User: The target is a VOC family protein from an unclassified Streptomyces.

Target sequence: MSISIGNVCIDTTGLAGASVFWQAVTGYEIASSDGATTYLQDPAKSAVGLSLQRVPEPRVGKNRTHVNLSTDDLACQVDRISELGATVVRRFDEDGWVVLADPAGNQFCVIAA

Starting minibinder sequence: SKRSIAVTRALIEIGNMFEKKYGPKPDFALVLLNFYQAFKKGKKSAEEELEEIKKKYPKYYELFKKLVEIILKIGDADELYKKMIEAAEELLQ

Folding the sequences together gives this model.
């Protein structure tokens, strides 16, 4: 008998755009989409999946939970993700991570592995 | 590449523009995401996906046909982004 994290869900006001953004950022594949939720999965099937769920309300306040993306090239990935439309919220480059927001304002980190 | 990022950024914005105008549509979100995946695989895959859109989702065909034309014609990344957004603004009226 066990329990585990099956996927991490990001609520967004703009599902189509967020789906493309998060697929571009992660390289994950579409597992399914029903117009209310897009399910993205690691093509290697080793990392936890990511889902995008449409909600009518924009984010208010700080995220109480957020995604941490790991990379072997922090500067390159922060530049690329910013060019895709993310906003840098706060930099901790010397400590090995940067906080960003996706185009809908959901915050996440990119972390040097 | 700068061109690939420009196309991706434009598709993200086009998705936002569509849903702002028409609300969420299951078929549009799927078509947009499948088109992006086809574009990543290369020009031939994007053209094949355009034919699939014509067959299965004809109401979106003119938009994606125009986007493919722009992608194939324009080399400059900034101009490419701008032209894709302009085309979407016209066709989503």

Advisor: All structures and binding effects here are computed predictions, with no experimental test behind them.

User: Binder Ala29, in helix 2, rests against target Ala16. What happens to predicted affinity with Ala29→Thr?

Advisor: Predicted affinity rises, and this variant becomes the current lead. Thr29 still meets target Ala16. Its slightly larger side chain may fill the space better, though the unchanged contact leaves the reason open.

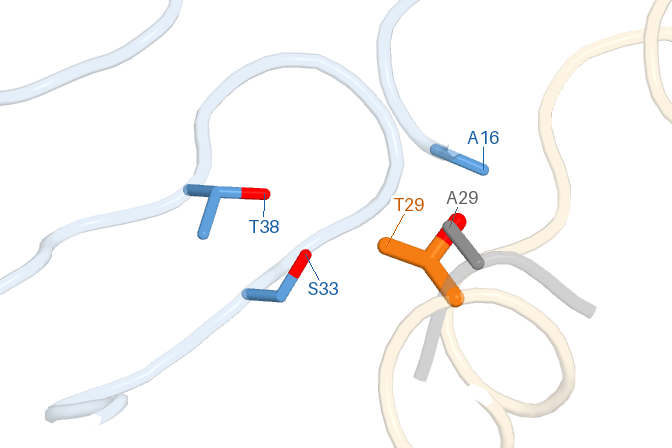
Ala29→Thr near target Ala16, Ser33 and Thr38, with the old side chain gray, the new one orange and target residues blue. Here and below, any dashes link polar atoms that lie close in one sampled model; the text counts only contacts that most of the models share.

User: Binder Arg9 contacts target Glu83 and Leu84, Gly15 grazes target Ala16 and Gly17, and Pro26 meets target Asp34 and Gly35. Is binding worse or better with Arg9→Lys, Gly15→Trp and Pro26→Ile together?

Advisor: Far worse in the prediction, so none is kept. No reliable bound arrangement emerges. Tryptophan may be too large for a spot where glycine already reaches the target, but any of the three could contribute.

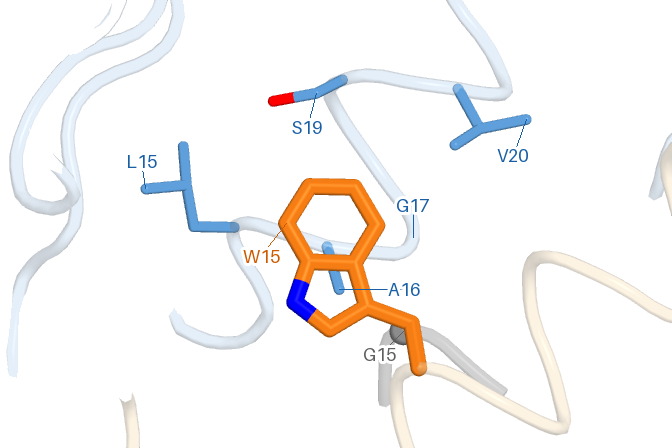
Gly15→Trp beside target Ala16, Gly17 and Val20.

User: Binder Asn16, in helix 1, lightly brushes target Gly14 and Gly17. Answer with up, down, or flat: how does Asn16→Glu affect binding?

Advisor: Sharply down, as modeled, and Asn16 stays. The binder cannot be placed with confidence. A longer, charged side chain may be hard to accommodate so near the target's backbone.

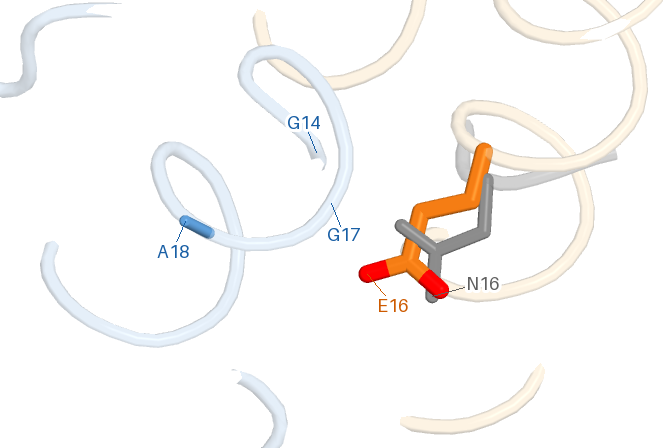
Asn16→Glu, overlaid on the current lead's pose, near target Gly14, Gly17 and Ala18.

User: Binder Leu11, also in helix 1, only just reaches target Val20. Give me a call on Leu11→Asp: keep, cut, or indifferent?

Advisor: Cut; predicted binding worsens greatly, and the complex has no dependable structure. Putting a charge in place of leucine could disturb the binder's own hydrophobic packing, and aspartate also tends to destabilize helices.

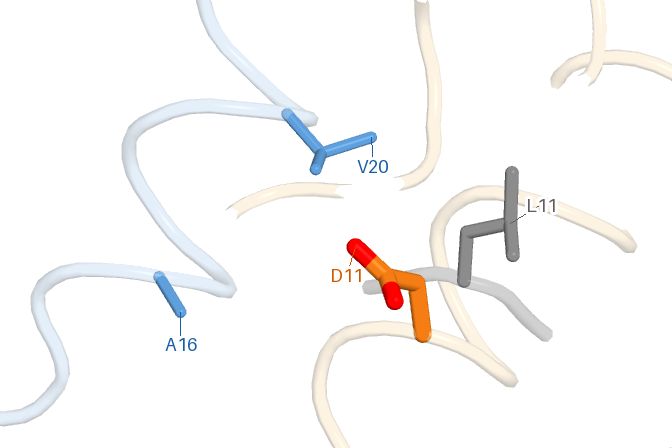
Leu11→Asp, overlaid on the current lead's pose, near target Ala16 and Val20.

User: Binder Arg9, in helix 1, lies against target Glu83 and Leu84. Up, down, or flat: binding after Arg9→Lys alone?

Advisor: Predicted to be flat, so Arg9 remains. Lysine, also long and positive, keeps both contacts. This suggests that the earlier triple substitution suffered mainly from its changes at binder position 15, 26 or both.

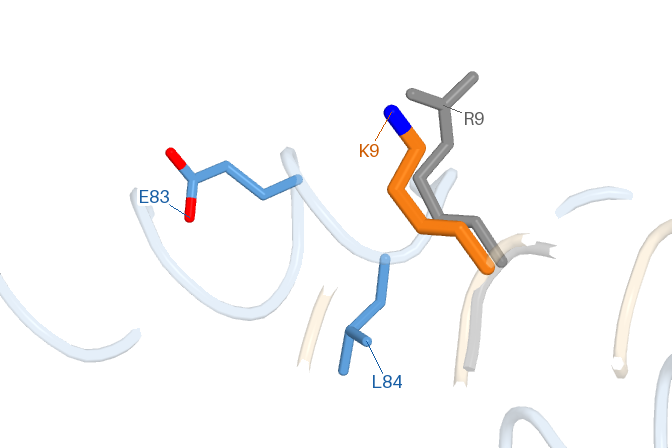
Arg9→Lys beside target Glu83 and Leu84.

User: Binder Leu33, in helix 2, sits against target Ser19, Gln23 and Ile30. Give a verdict on Leu33→Phe: tighter, looser, or same binding?

Advisor: Looser, by prediction, and the substitution is dropped. The placement is too uncertain to assign new contacts. A rigid aromatic ring may need more room than this patch between a target helix and strand offers.

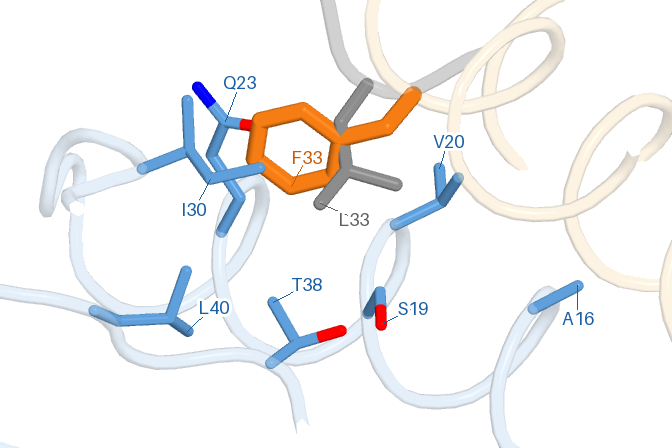
Leu33→Phe among target Ser19, Val20, Gln23 and Ile30.

User: Binder Asn34, in helix 2, makes marginal contact with target Ile30. What happens to affinity when Asn34→His is introduced?

Advisor: Computed affinity rises, and His34 joins Thr29 in the current lead. Histidine settles against target Ile30, probably because its ring offers that hydrophobic side chain a broader surface. Elsewhere, binder Glu19 shifts its packing from target Ala16 to Gly14.

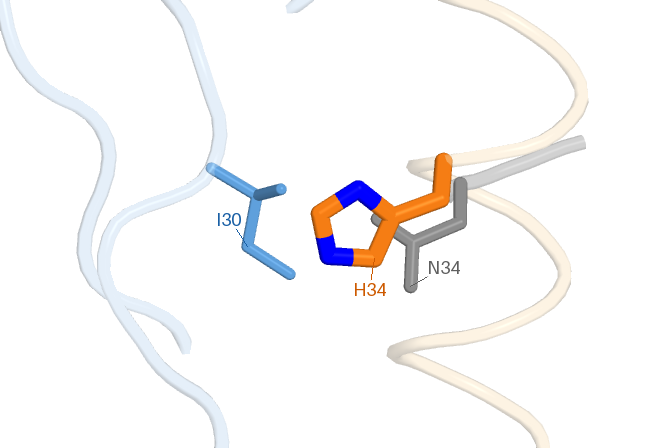
Asn34→His next to target Ile30.

User: Binder Leu33 now touches target Ser19, Val20, Gln23 and Ile30, and its backbone hydrogen-bonds to Gln23. Is binding worse or better with Leu33→Ala?

Advisor: Better, as predicted, and Ala33 is carried forward. It retains the backbone bond and the contact with target Ile30, while binder Arg9 gains packing against target Glu83. Although alanine touches less of the target, its small size may let helix 2 sit more comfortably, which also fits the phenylalanine result.

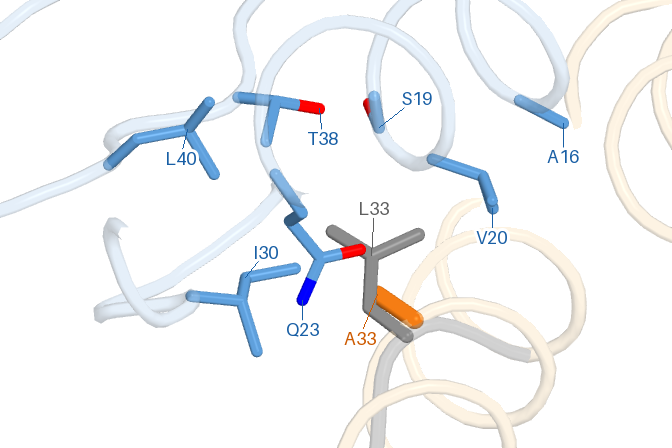
Leu33→Ala facing target Ser19, Val20, Gln23 and Ile30.

User: Binder Glu19, in helix 1, contacts target Gly14 and Leu15, hydrogen-bonds to the backbone of target Leu15 and Ala16, and forms a salt bridge with target Arg54. Does Glu19→Asn send binding up, down, or leave it flat?

Advisor: Down, in the prediction, so Glu19 stays. Asparagine keeps the backbone bonds but loses the packing and salt bridge, suggesting that glutamate's reach and charge matter. Binder Phe28 gains contact with target Ala16, while binder Arg9 loses a hydrogen bond to the backbone of target Glu83.

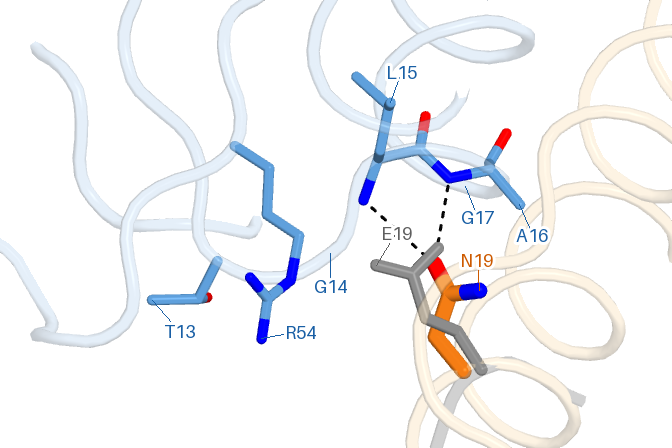
Glu19→Asn near target Gly14, Leu15, Ala16 and Arg54.

User: Binder Ile5 touches target Glu83, Arg9 engages target Glu83 and Leu84, and Ala33 meets target Gln23 and Ile30. Keep, cut, or indifferent on Ile5→Leu, Arg9→Asn and Ala33→Thr together?

Advisor: Cut; binding is expected to worsen. Leu5 adds contact with target Leu84, Asn9 keeps only the bond to target Glu83's backbone, and Thr33 adds packing against target Ser19 and Gln23. Renewed crowding at binder position 33 is plausible, but the three effects cannot be separated.

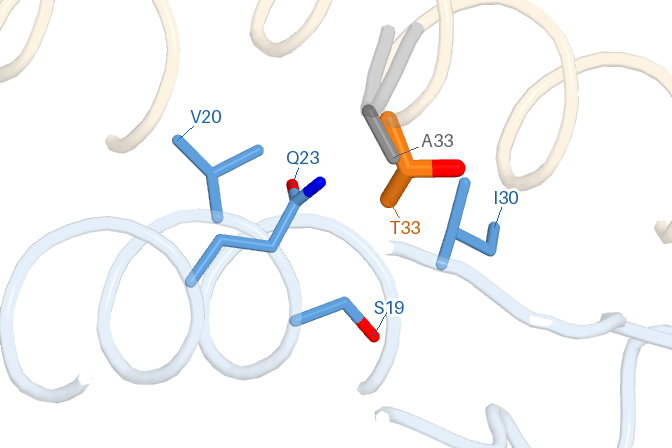
Ala33→Thr beside target Ser19, Val20, Gln23 and Ile30.

User: Binder Thr29 now rests on target Ala16 and Ser33. Up, down, or flat: binding after Thr29→Gln?

Advisor: Modeled binding goes down, and Thr29 is retained. Glutamine touches target Leu15, Ala16 and Gly35, but neighboring binder Leu30 loses target Ile30, Ser32 and Ser33. The longer side chain may lift this part of helix 2 off the target strand.

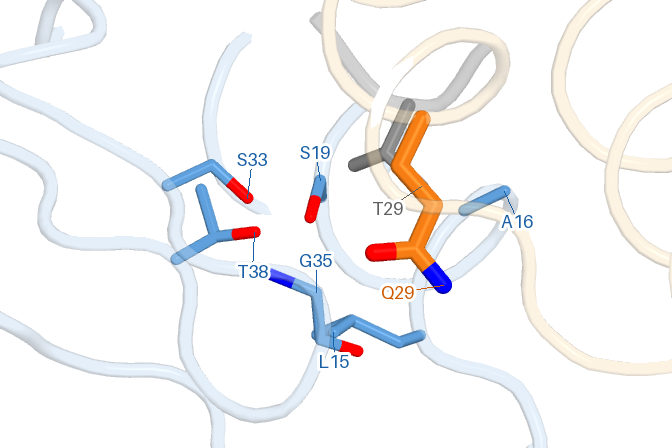
Thr29→Gln near target Leu15, Ala16, Ser33 and Gly35.

User: Binder Arg9 engages target Glu83 and Leu84, and Asn16 skims target Gly17. Binder Gln37, in helix 2, touches target Glu29 and hydrogen-bonds to target Gln23 and the Ile30 backbone. Tighter, looser, or same binding with Arg9→Ala, Asn16→Asp and Gln37→Met?

Advisor: About the same, by prediction, so the current lead stands. Ala9 hardly reaches target Glu83, Asp16 still skims target Gly17, and Met37 lies against target Gln23 without hydrogen bonds. Binder Phe28 picks up target Ala16. The lost bonds may be dispensable, or opposing effects may cancel.

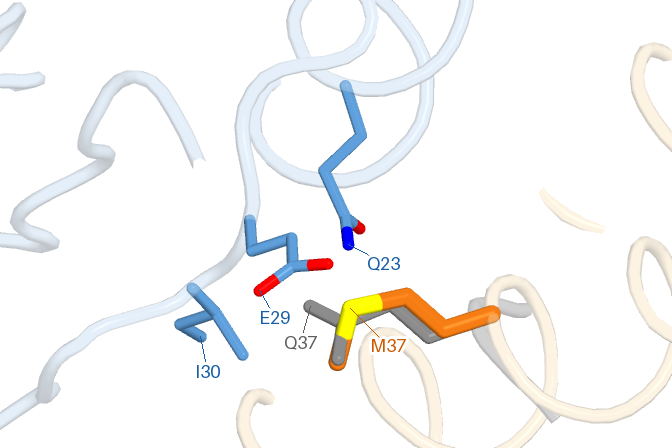
Gln37→Met beside target Gln23, Glu29 and Ile30.

User: Binder Ala33 touches target Ile30 and bonds through its backbone to target Gln23. What happens to affinity with Ala33→Tyr?

Advisor: Predicted affinity falls steeply, and Ala33 stays. Tyrosine contacts both target residues, hydrogen-bonding to Gln23 and the Ile30 backbone. However, binder Arg9 loses target Glu83, and binder Leu30 loses target Ser32. The ring probably acts as a wedge, gaining local contacts at the expense of the wider fit.

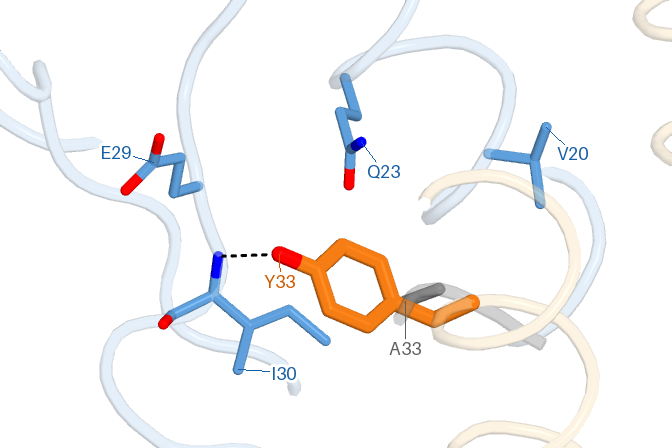
Ala33→Tyr among target Val20, Gln23, Glu29 and Ile30.

User: Binder Leu30, in helix 2, lies along target Ile30, Ser32 and Ser33. Is binding worse or better with Leu30→Ile?

Advisor: Neither; predicted binding is essentially unchanged, and the variant is set aside. Isoleucine keeps only target Ser33. Binder His34 loses target Ile30 and Arg9 loses its bond to target Glu83, while Phe28 gains target Ala16. Leucine's particular fit along this strand seems to count for little.

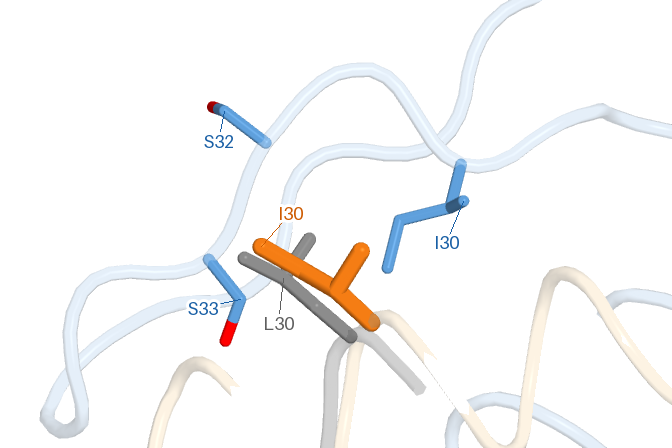
Binder Leu30→Ile alongside target Ile30, Ser32 and Ser33.

User: In binder helix 1, Thr8 contacts target Leu84 and Asn16 grazes target Gly17. In helix 2, Tyr36 covers target Val20, Gln23 and Ala24. Answer with up, down, or flat for Thr8→Met, Asn16→Thr and Tyr36→Ile together.

Advisor: Far down, as computed, so none is adopted. Met8 and Thr16 keep the same partners, but Ile36 no longer reaches target Ala24. Binder Ile5 gains target Arg80 and Ile12 gains target Leu84, while Arg9 loses target Glu83 and Thr29 loses target Ala16. Removing the broad aromatic ring may shift the fit, though its role is not isolated.

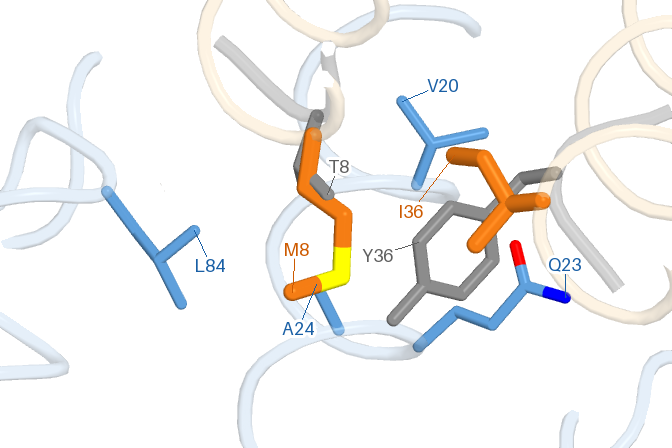
Tyr36→Ile and Thr8→Met with target Val20, Gln23, Ala24 and Leu84.

User: Binder Arg9 touches target Glu83 and Leu84 and bonds to the Glu83 backbone. Give me a call on Arg9→Tyr: keep, cut, or indifferent?

Advisor: Indifferent; expected binding is flat, and Arg9 remains. Tyrosine gives up target Glu83 and lies over target Leu84 and Gly85, while binder Phe28 gains target Ala16. Neither a positive charge nor that hydrogen bond appears essential here.

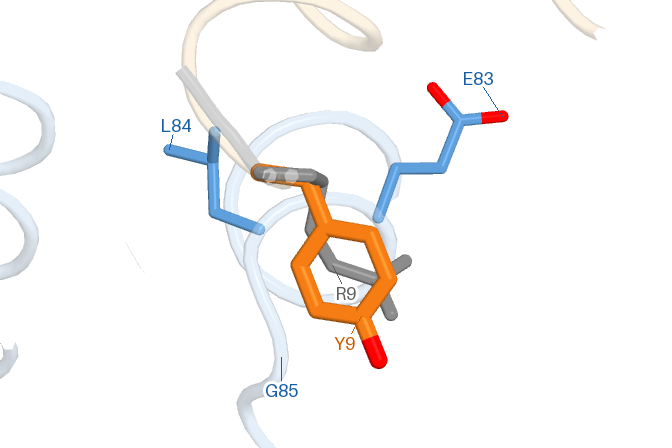
Arg9→Tyr near target Glu83, Leu84 and Gly85.

User: Binder Glu19 lies against target Gly14 and Leu15, bonds to the backbone of target Leu15 and Ala16, and pairs with target Arg54. Up, down, or flat: binding after Glu19→Tyr?

Advisor: Down by a large predicted margin, so Glu19 is kept. Tyrosine merely rests on target Thr13 and Gly14, with no hydrogen bonds or salt bridge. Since asparagine preserves the backbone bonds and costs less, those bonds are likely an important anchor.

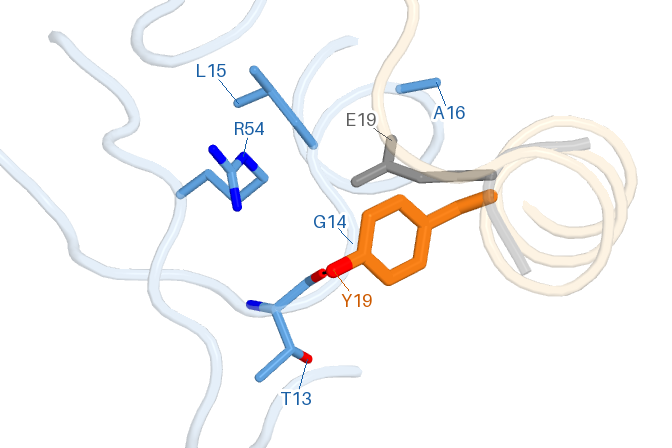
Glu19→Tyr near target Thr13, Gly14, Leu15, Ala16 and Arg54.

User: Binder Asn16 has just a glancing contact with target Gly17. Give a verdict on Asn16→Leu: tighter, looser, or same binding?

Advisor: Looser, as modeled, leaving the current lead unchanged. Leucine makes the same faint contact, while binder Leu30 loses target Ser32 and Ser33. The local contacts do not explain this, though a compact polar residue may better suit the nearby target backbone.

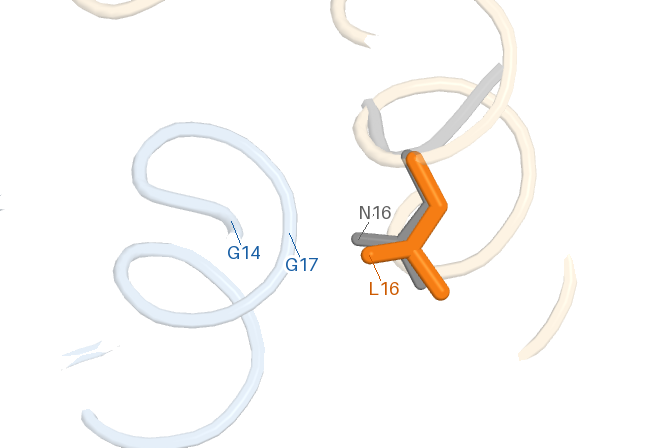
Asn16→Leu beside target Gly14 and Gly17.

User: Binder Leu30 contacts target Ile30, Ser32 and Ser33, whereas binder Glu13 in helix 1 and Ala88 in helix 5 have no consistent target partner. What happens to affinity with Glu13→Asp, Leu30→Gln and Ala88→Ile?

Advisor: Predicted affinity rises, and all three enter the current lead. Gln30 hydrogen-bonds to the backbone of target Ser33 and lies along target Ser33, Asp34 and Gly35, while Asp13 and Ile88 still lack stable target contacts.

Binder Ile12, Glu19 and Thr29 gain packing against target Leu84, Ala16 and Leu15, respectively. Binder Arg9 and Pro26 lose packing against target Glu83 and Asp34, and Gln37 loses its bond to target Gln23. The new backbone bond is a plausible source of the gain, but the other two substitutions could act through the binder's fold.

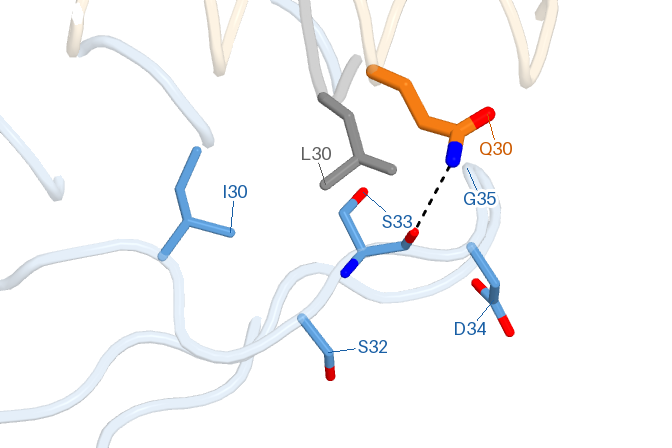
Leu30→Gln along target Ile30, Ser32, Ser33, Asp34 and Gly35.

User: Which design is best overall?

Advisor: The current lead, carrying Glu13→Asp, Ala29→Thr, Leu30→Gln, Leu33→Ala, Asn34→His and Ala88→Ile. It is predicted to bind far better than the starting design, with a confidently modeled interface.

Final sequence: SKRSIAVTRALIDIGNMFEKKYGPKPDFTQVLAHFYQAFKKGKKSAEEELEEIKKKYPKYYELFKKLVEIILKIGDADELYKKMIEAIEELLQ

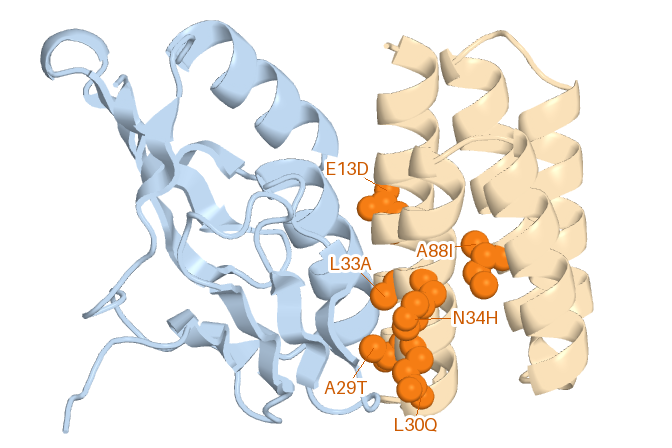
The final complex, with the target pale blue, the binder pale orange and side chains that differ from the start as orange spheres.

User: What does this target want from a binder?

Advisor: The predictions favor two helices covering the target's Ala16 to Ala24 stretch with hydrophobic side chains, here binder Ile12, Leu32 and Tyr36, while Ile5 and Thr8 meet target Glu83 and Leu84. These roles rest on modeled contacts, since none of the five is varied alone. The clearest polar anchor is binder Glu19, bonded to the backbone of target Leu15 and Ala16. Its salt bridge to target Arg54 is absent from the final model.

Along binder helix 2, the predictions favor a modest threonine at 29, a small alanine at 33 and a histidine at 34 against target Ile30. Glutamine at 30 also looks suitable, though it is seen only in combination. Binder position 9 accepts quite different side chains.

They disfavor bulk at binder position 33, a long glutamine at 29, aspartate at 11, glutamate or leucine at 16, and asparagine or tyrosine at 19. Side chains that let both helices sit well appear to matter more than extra contacts from any one residue.